Mutating a minibinder against a Suttonella ornithocola membrane protein

The target is a predicted membrane protein from Suttonella ornithocola.

Target sequence: MKKMIGFNIALFALGGCAMQHGGTASANQVSEWGLYTYGHEVRVFQPCGSETEWWAEADKEGVSEALEKASMAKAEQVGKPYQAVLAKIRHTLPEKATDGFAESYDAAVTITAVELIEPNGVCRES

Starting binder sequence: SNDPNSLYVVTIEYQGNEYIATAPAAAVDNGEDYEAYIFDIEGLSDEDKEALQERAKEEVERLKNQ

A model of the two together, with the target as the first chain:
Amino acid sequence: MKKMIGFNIALFALGGCAMQHGGTASANQVSEWGLYTYGHEVRVFQPCGSETEWWAEADKEGVSEALEKASMAKAEQVGKPYQAVLAKIRHTLPEKATDGFAESYDAAVTITAVELIEPNGVCRES
Amino acid sequence: SNDPNSLYVVTIEYQGNEYIATAPAAAVDNGEDYEAYIFDIEGLSDEDKEALQERAKEEVERLKNQ
């Protein structure tokens, strides 16, 4: 990643970055169950057991397509838009957004993976 | 999961590219035959699609068993 990769590294490293493995990205990520909703101007993840709602965009088209397709398919089946689907999602730590649609949410996250989508599942009691 | 709409989702690497695949969780959990849906493969040969299918099923089994 250009802005995260340094130009903080000594010359022999030839611009190499101290953060060279996916482990750092994994260490700064959370995998948890929650409710994902997709619709016009809506990309929201609400972790199970939480009142927070996060703006959530995936960093891979296949991940976003899988989640969006599931939410839209449920909306079609139910006959109402903005249907939440239960999913087990890996995401970055939440950060406050200062512009865009994300600014009106508690925070924004990047979805980096999804493992399971259960459109008719419910959050369990913790 | 018994929900017919539930999906396992996996990331697979093939020939230097990443692919996302989904598999019907009910079929996976019951040991039934299924075909994974793999995104963004329209330009690939039949041989590559078959290889991706095998890779997807392997990753789904690992995910199921974790």

All structures and outcomes here are computed predictions, not laboratory measurements.

The first candidate carries I20V, T22Q and I41T, which leave it a stronger predicted binder. On the binder's second strand, Ile20 rests against Gly62 and Val63 of a target helix, while the smaller Val20 keeps only Gly62. Gln22 grazes target Ala66, as threonine did, and also Lys69. Position 41 makes no lasting contact either way. The contacts do not explain the gain, but this candidate becomes the template, the design that receives further mutations until another beats it.

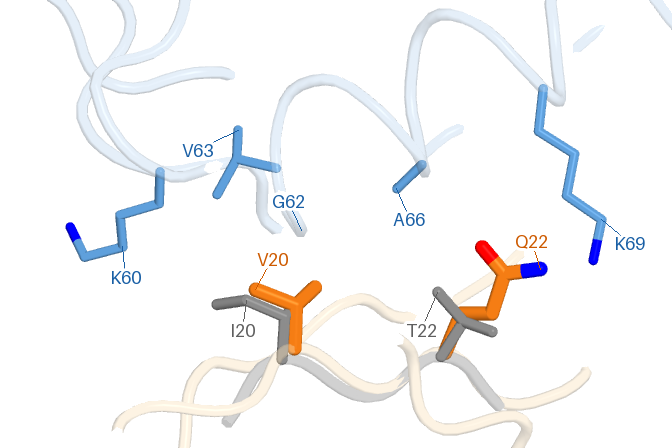
I20V and T22Q near target Gly62, Val63, Ala66 and Lys69, with old side chains gray, new ones orange and target residues blue. The close-ups each come from a single predicted structure, whose polar contacts are dashed; the text goes by what most predictions agree on, which may be fewer bonds.

The predicted affinity of the D3Y, N5E and F39Y candidate, set against the template, comes out behind. Binder Tyr3 trades aspartate's hydrogen bond to the target's Asn120 backbone for a backbone hydrogen bond to target Gln77, and Glu5 loosens the contact with target Pro119. Binder Phe39 lies across the target helix at Glu65, Ala66 and Lys69, whereas Tyr39 meets Gly62 and Glu65. Any of these shifts could be responsible.

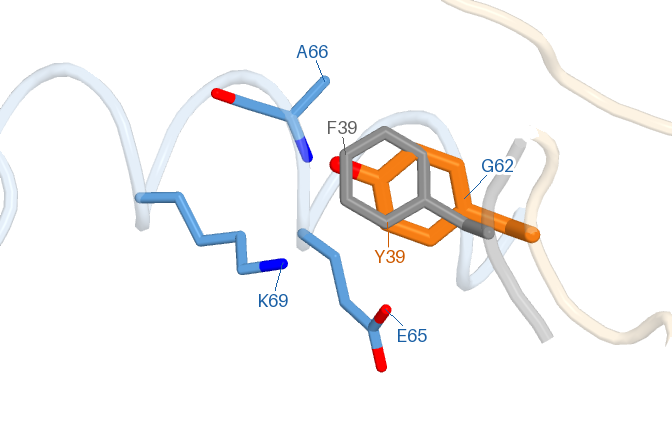
F39Y beside target Gly62, Glu65, Ala66 and Lys69.

After S1E and Y37Q, predicted affinity is reduced. The binder loses faint contacts from Ser1 to target Arg124 and from Tyr37 to target Lys69. Glu1 also brings a negative charge near target Glu118, which may repel it.

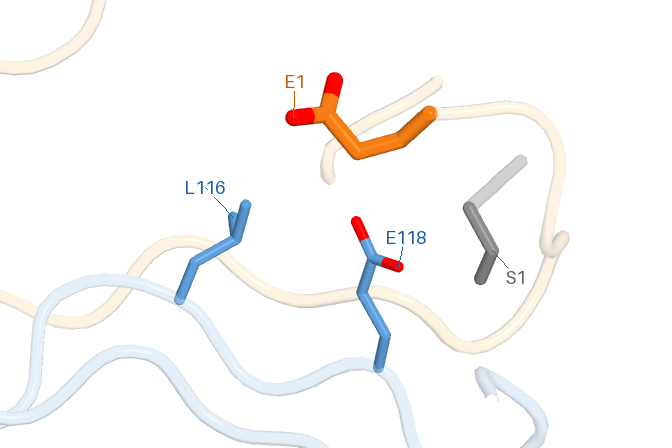
S1E near target Leu116 and Glu118, with the old binder overlaid on the new pose.

With Y37I and L63I, the modelled interface binds far worse. Binder Ile37 no longer brushes target Lys69, although Ile63 still meets target Glu115. Binder Val9 and Phe39 also lose their packing against target Glu115 and Ala66, respectively. Beta-branched isoleucine may suit the binder's second helix less well than leucine.

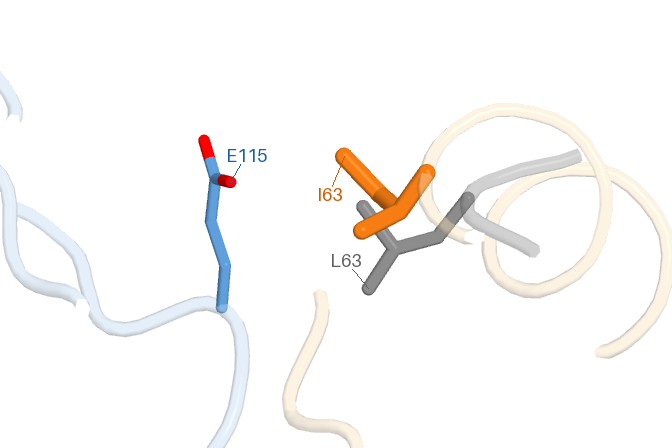
L63I beside target Glu115.

V9R and F39L leave the design a far weaker predicted binder, with no reliable placement on the target. In the template, Val9 on the first strand nestles against target Val114, Glu115 and Ile117 and pairs its backbone with Glu115. A long, charged arginine probably fits this largely nonpolar spot poorly, and Leu39 removes the ring that covered the target helix.

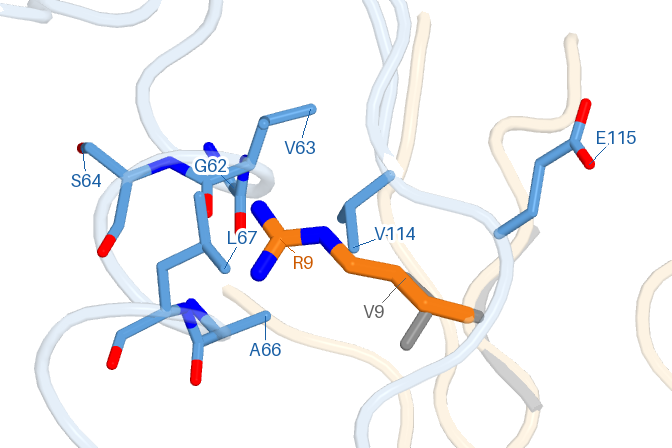
V9R overlaid on the template's pose, near target Val63, Ala66, Val114 and Glu115.

The predicted affinity of the V9L and L63Y candidate comes out about even, so the template stays. Binder Leu9 keeps the backbone bond and the contacts with target Val114 and Ile117, but stops packing against Glu115. Binder Tyr63 adds a hydrogen bond to target Glu115 and reaches Leu116. Both mutations may be tolerated, or their effects may cancel.

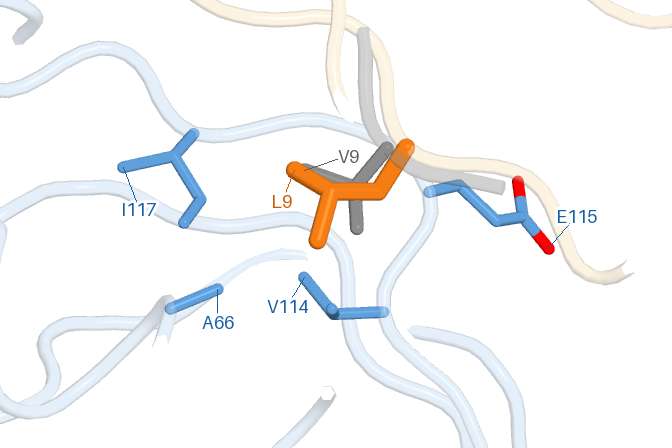
V9L among target Ala66, Val114, Glu115 and Ile117.

After D3S and V20I, expected affinity is greatly reduced, and the bound arrangement becomes uncertain. Serine may be too short to replace the hydrogen bond from binder Asp3 to the target's Asn120 backbone, though the restored Ile20 could also contribute.

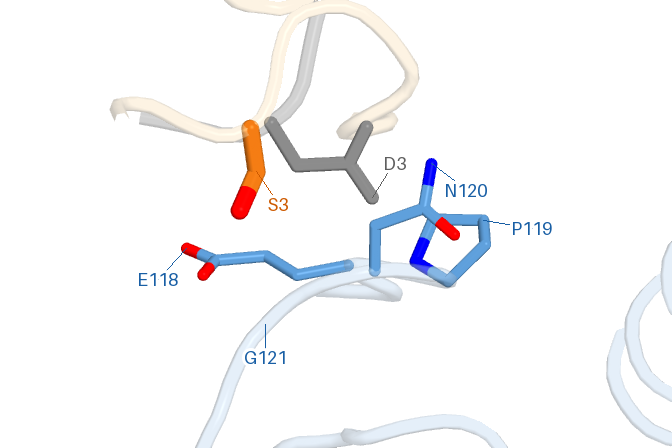
D3S near target Glu118, Pro119, Asn120 and Gly121.

With D3K and L7G, the design is predicted to bind far worse and finds no dependable pose. Lysine reverses the binder's charge beside target Asn120. Binder Leu7 pairs its backbone with target Ile117, and although glycine can make that bond, its flexibility may unsettle the strand.

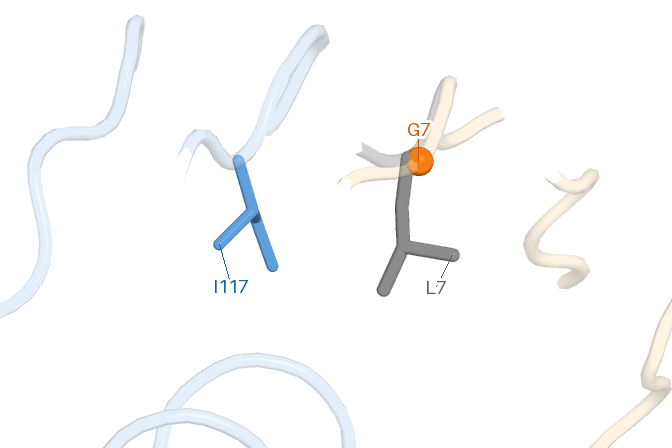
L7G overlaid on the template's pose, beside target Ile117.

V20I, V60I and N65S make a far weaker predicted binder. Binder Ile20 regains target Val63, while positions 60 and 65 in the binder's second helix have no stable target contact before or after. The contacts leave the loss unexplained, and show that touching more of the target need not help.

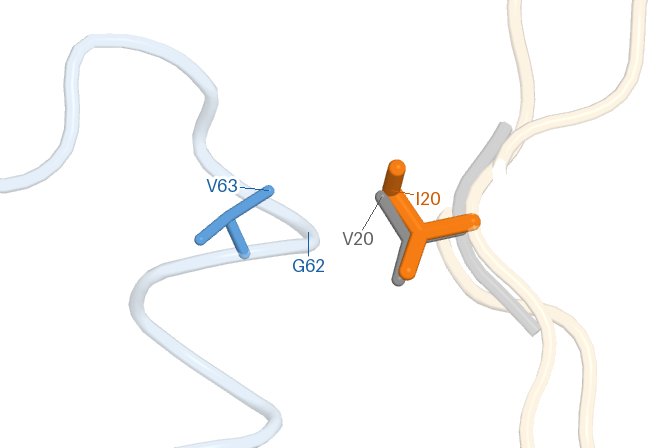
V20I against target Gly62 and Val63.

The computed affinity of the S1A, T11W and F39V candidate falls far behind the template's, and no convincing complex emerges. Valine probably cannot span the target helix as binder Phe39 does, and tryptophan may crowd the binder's first strand. Binder Ser1 had only glancing contacts to lose.

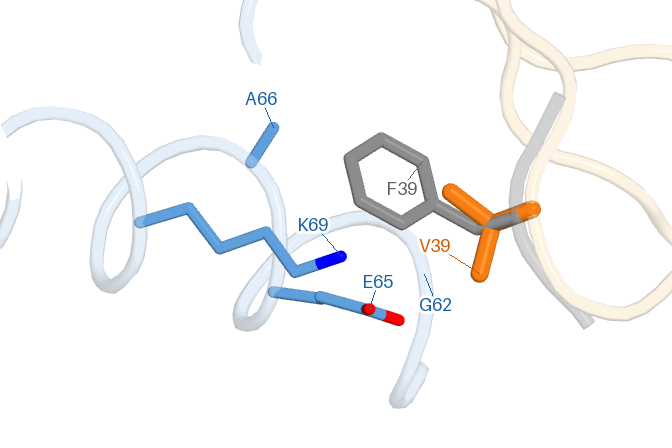
F39V near target Gly62, Glu65, Ala66 and Lys69.

After E18Q and L63A, predicted affinity is reduced. Binder Gln18 sits more snugly against target Lys60 than glutamate did, but lacks the complementary charge. Binder Ala63 loses leucine's contact with target Glu115. Either loss could matter.

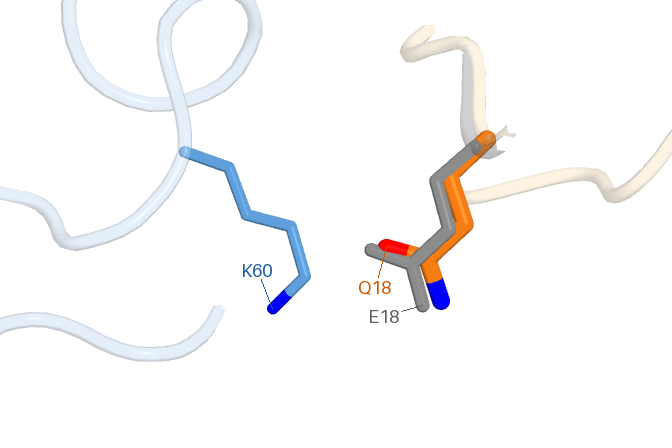
E18Q beside target Lys60.

For the D3T and S6N candidate, the modelled interface binds far worse. Binder Thr3 only skims target Gln77 and Asn120, giving up aspartate's hydrogen bond, while Asn6 keeps serine's contact with target Glu118. Binder Pro4 displaces Asn5 on target Pro119 and also meets Gln77, suggesting that the N-terminal loop has slipped.

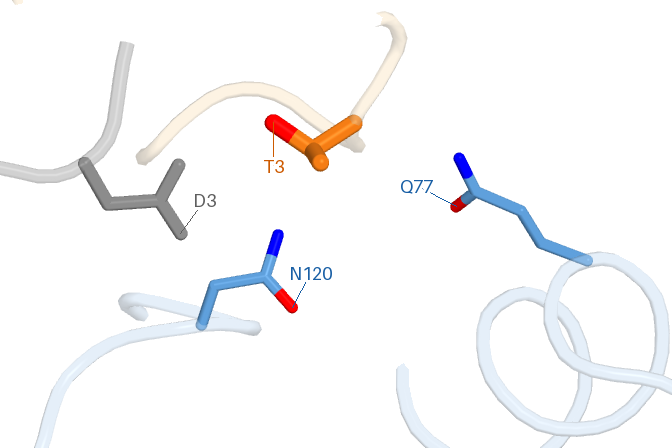
D3T near target Gln77 and Asn120, with the old binder overlaid on the new pose.

T11I and I38V leave the design a stronger predicted binder, and it becomes the template. Binder Thr11 had no lasting contact, but Ile11 lies against target Lys60 and Ala113, plausibly extending the nonpolar face of the first strand along lysine's hydrocarbon stem. Binder Val9 shifts its packing from target Glu115 to Ala66. Position 38 stays off the interface, although an indirect contribution is possible.

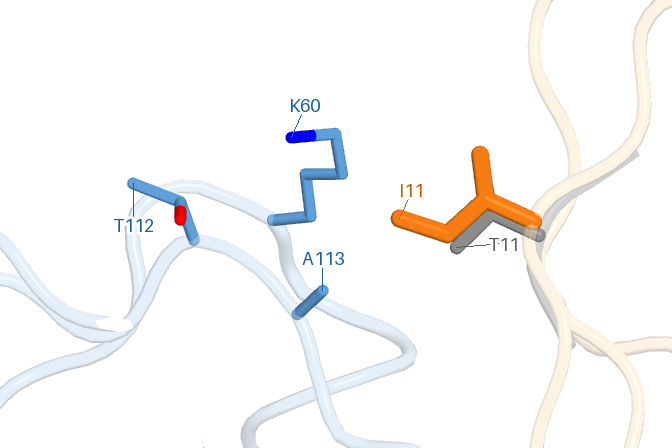
T11I beside target Lys60, Thr112 and Ala113.

Set against this template, the predicted affinity of the V9A and I11Q candidate comes out far behind, with no trustworthy pose. Alanine removes much of the side chain that met target Ala66, Val114 and Ile117, and glutamine puts a polar group where isoleucine met target Lys60 and Ala113. Together they probably erode the strand's hydrophobic grip.

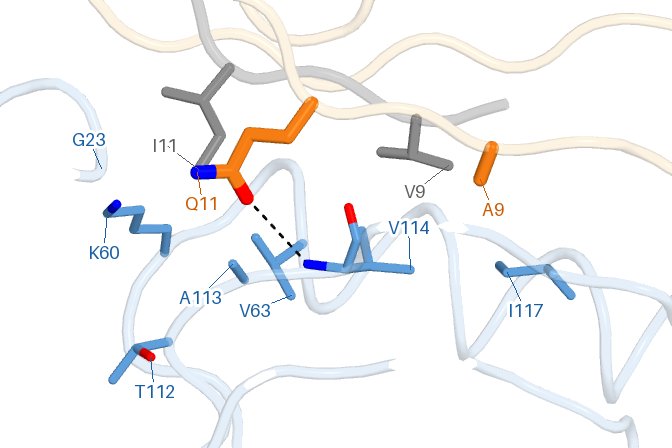
V9A and I11Q near target Lys60, Ala113, Val114 and Ile117.

After N5D and S6A, predicted affinity is improved, and both mutations join the template. Binder Asp5 stays on target Pro119 and adds a hydrogen bond to Asn120, while Ala6 rests on target Glu118 as serine did. That glutamate also gains a hydrogen bond from binder Ser1 and a contact from Asp3, so the whole loop appears better seated.

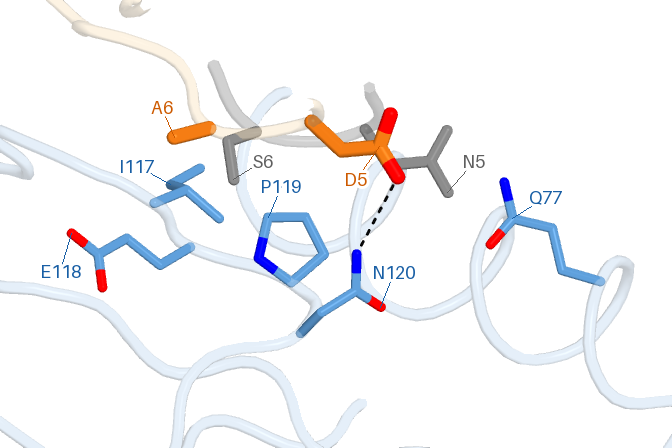
N5D and S6A near target Glu118, Pro119 and Asn120.

With I11T and V20I, the modelled interface binds worse. Binder Thr11 lets go of target Lys60 and Ala113. Ile20 adds no new partner, since Val20 in this template already reaches target Gly62 and Val63. Position 11 shows the visible loss, but its effect is not isolated.

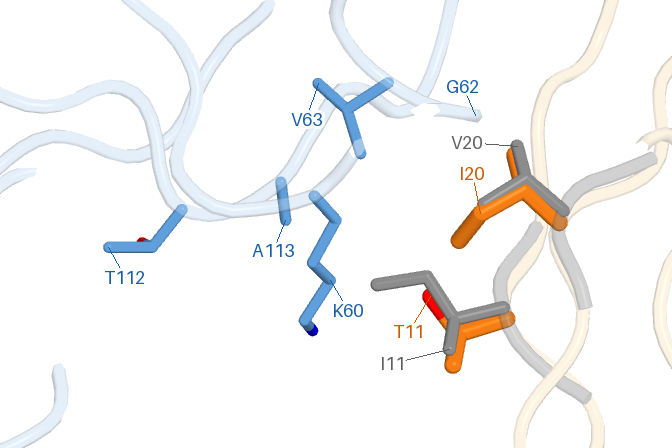
V20I and I11T near target Lys60, Gly62, Val63 and Ala113.

A6S and I11T leave the design a weaker predicted binder. Binder Thr11 merely grazes target Lys60. Ser6 still meets target Glu118, but binder Ser1 loses its hydrogen bond there, and Asp3 loses both its Glu118 contact and its bond to the target's Asn120 backbone. Strand and loop both seem to loosen.

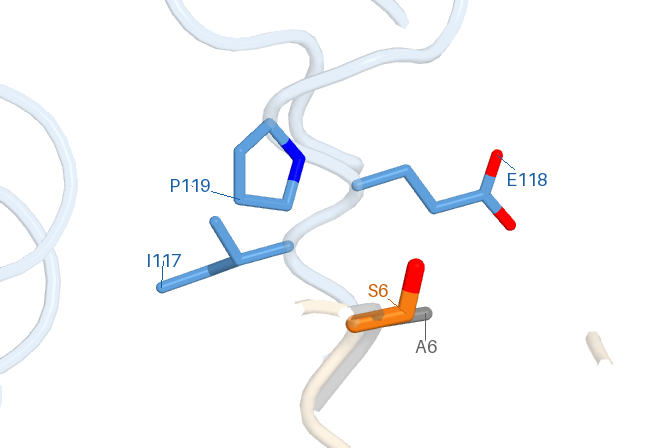
A6S near target Ile117, Glu118 and Pro119.

The best design carries N5D, S6A, T11I, I20V, T22Q, I38V and I41T. It is predicted to bind far better than the starting binder, with a confidently modelled interface.

Final binder sequence: SNDPDALYVVIIEYQGNEYVAQAPAAAVDNGEDYEAYVFDTEGLSDEDKEALQERAKEEVERLKNQ

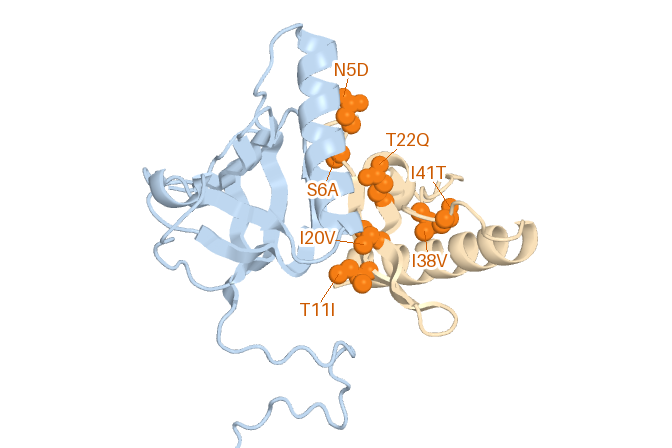
The final complex, with the target pale blue, the binder pale orange and the mutated side chains as orange spheres.

The predictions favor a binder whose first strand pairs with the target's, through backbone bonds from Leu7 to target Ile117 and from Val9 to target Glu115, with Tyr8 against target Leu116. Medium-sized hydrophobic side chains suit this strand: valine or perhaps leucine at 9, and isoleucine at 11. In the binder's N-terminal loop, they favor Asp3 and Asp5 as hydrogen-bond partners for target Asn120, alongside a small Ala6. Against the target helix they favor a compact Val20 and the ring of Phe39, and at target Glu115 a leucine, or perhaps tyrosine, from binder position 63.

Candidates fare worse in the predictions when they replace binder Asp3, Tyr37 or Phe39, restore Ile20, or put glycine at 7, arginine or alanine at 9, a polar or very bulky residue at 11, or alanine or isoleucine at 63. Because every candidate combines mutations, these preferences are inferences rather than effects established for single residues.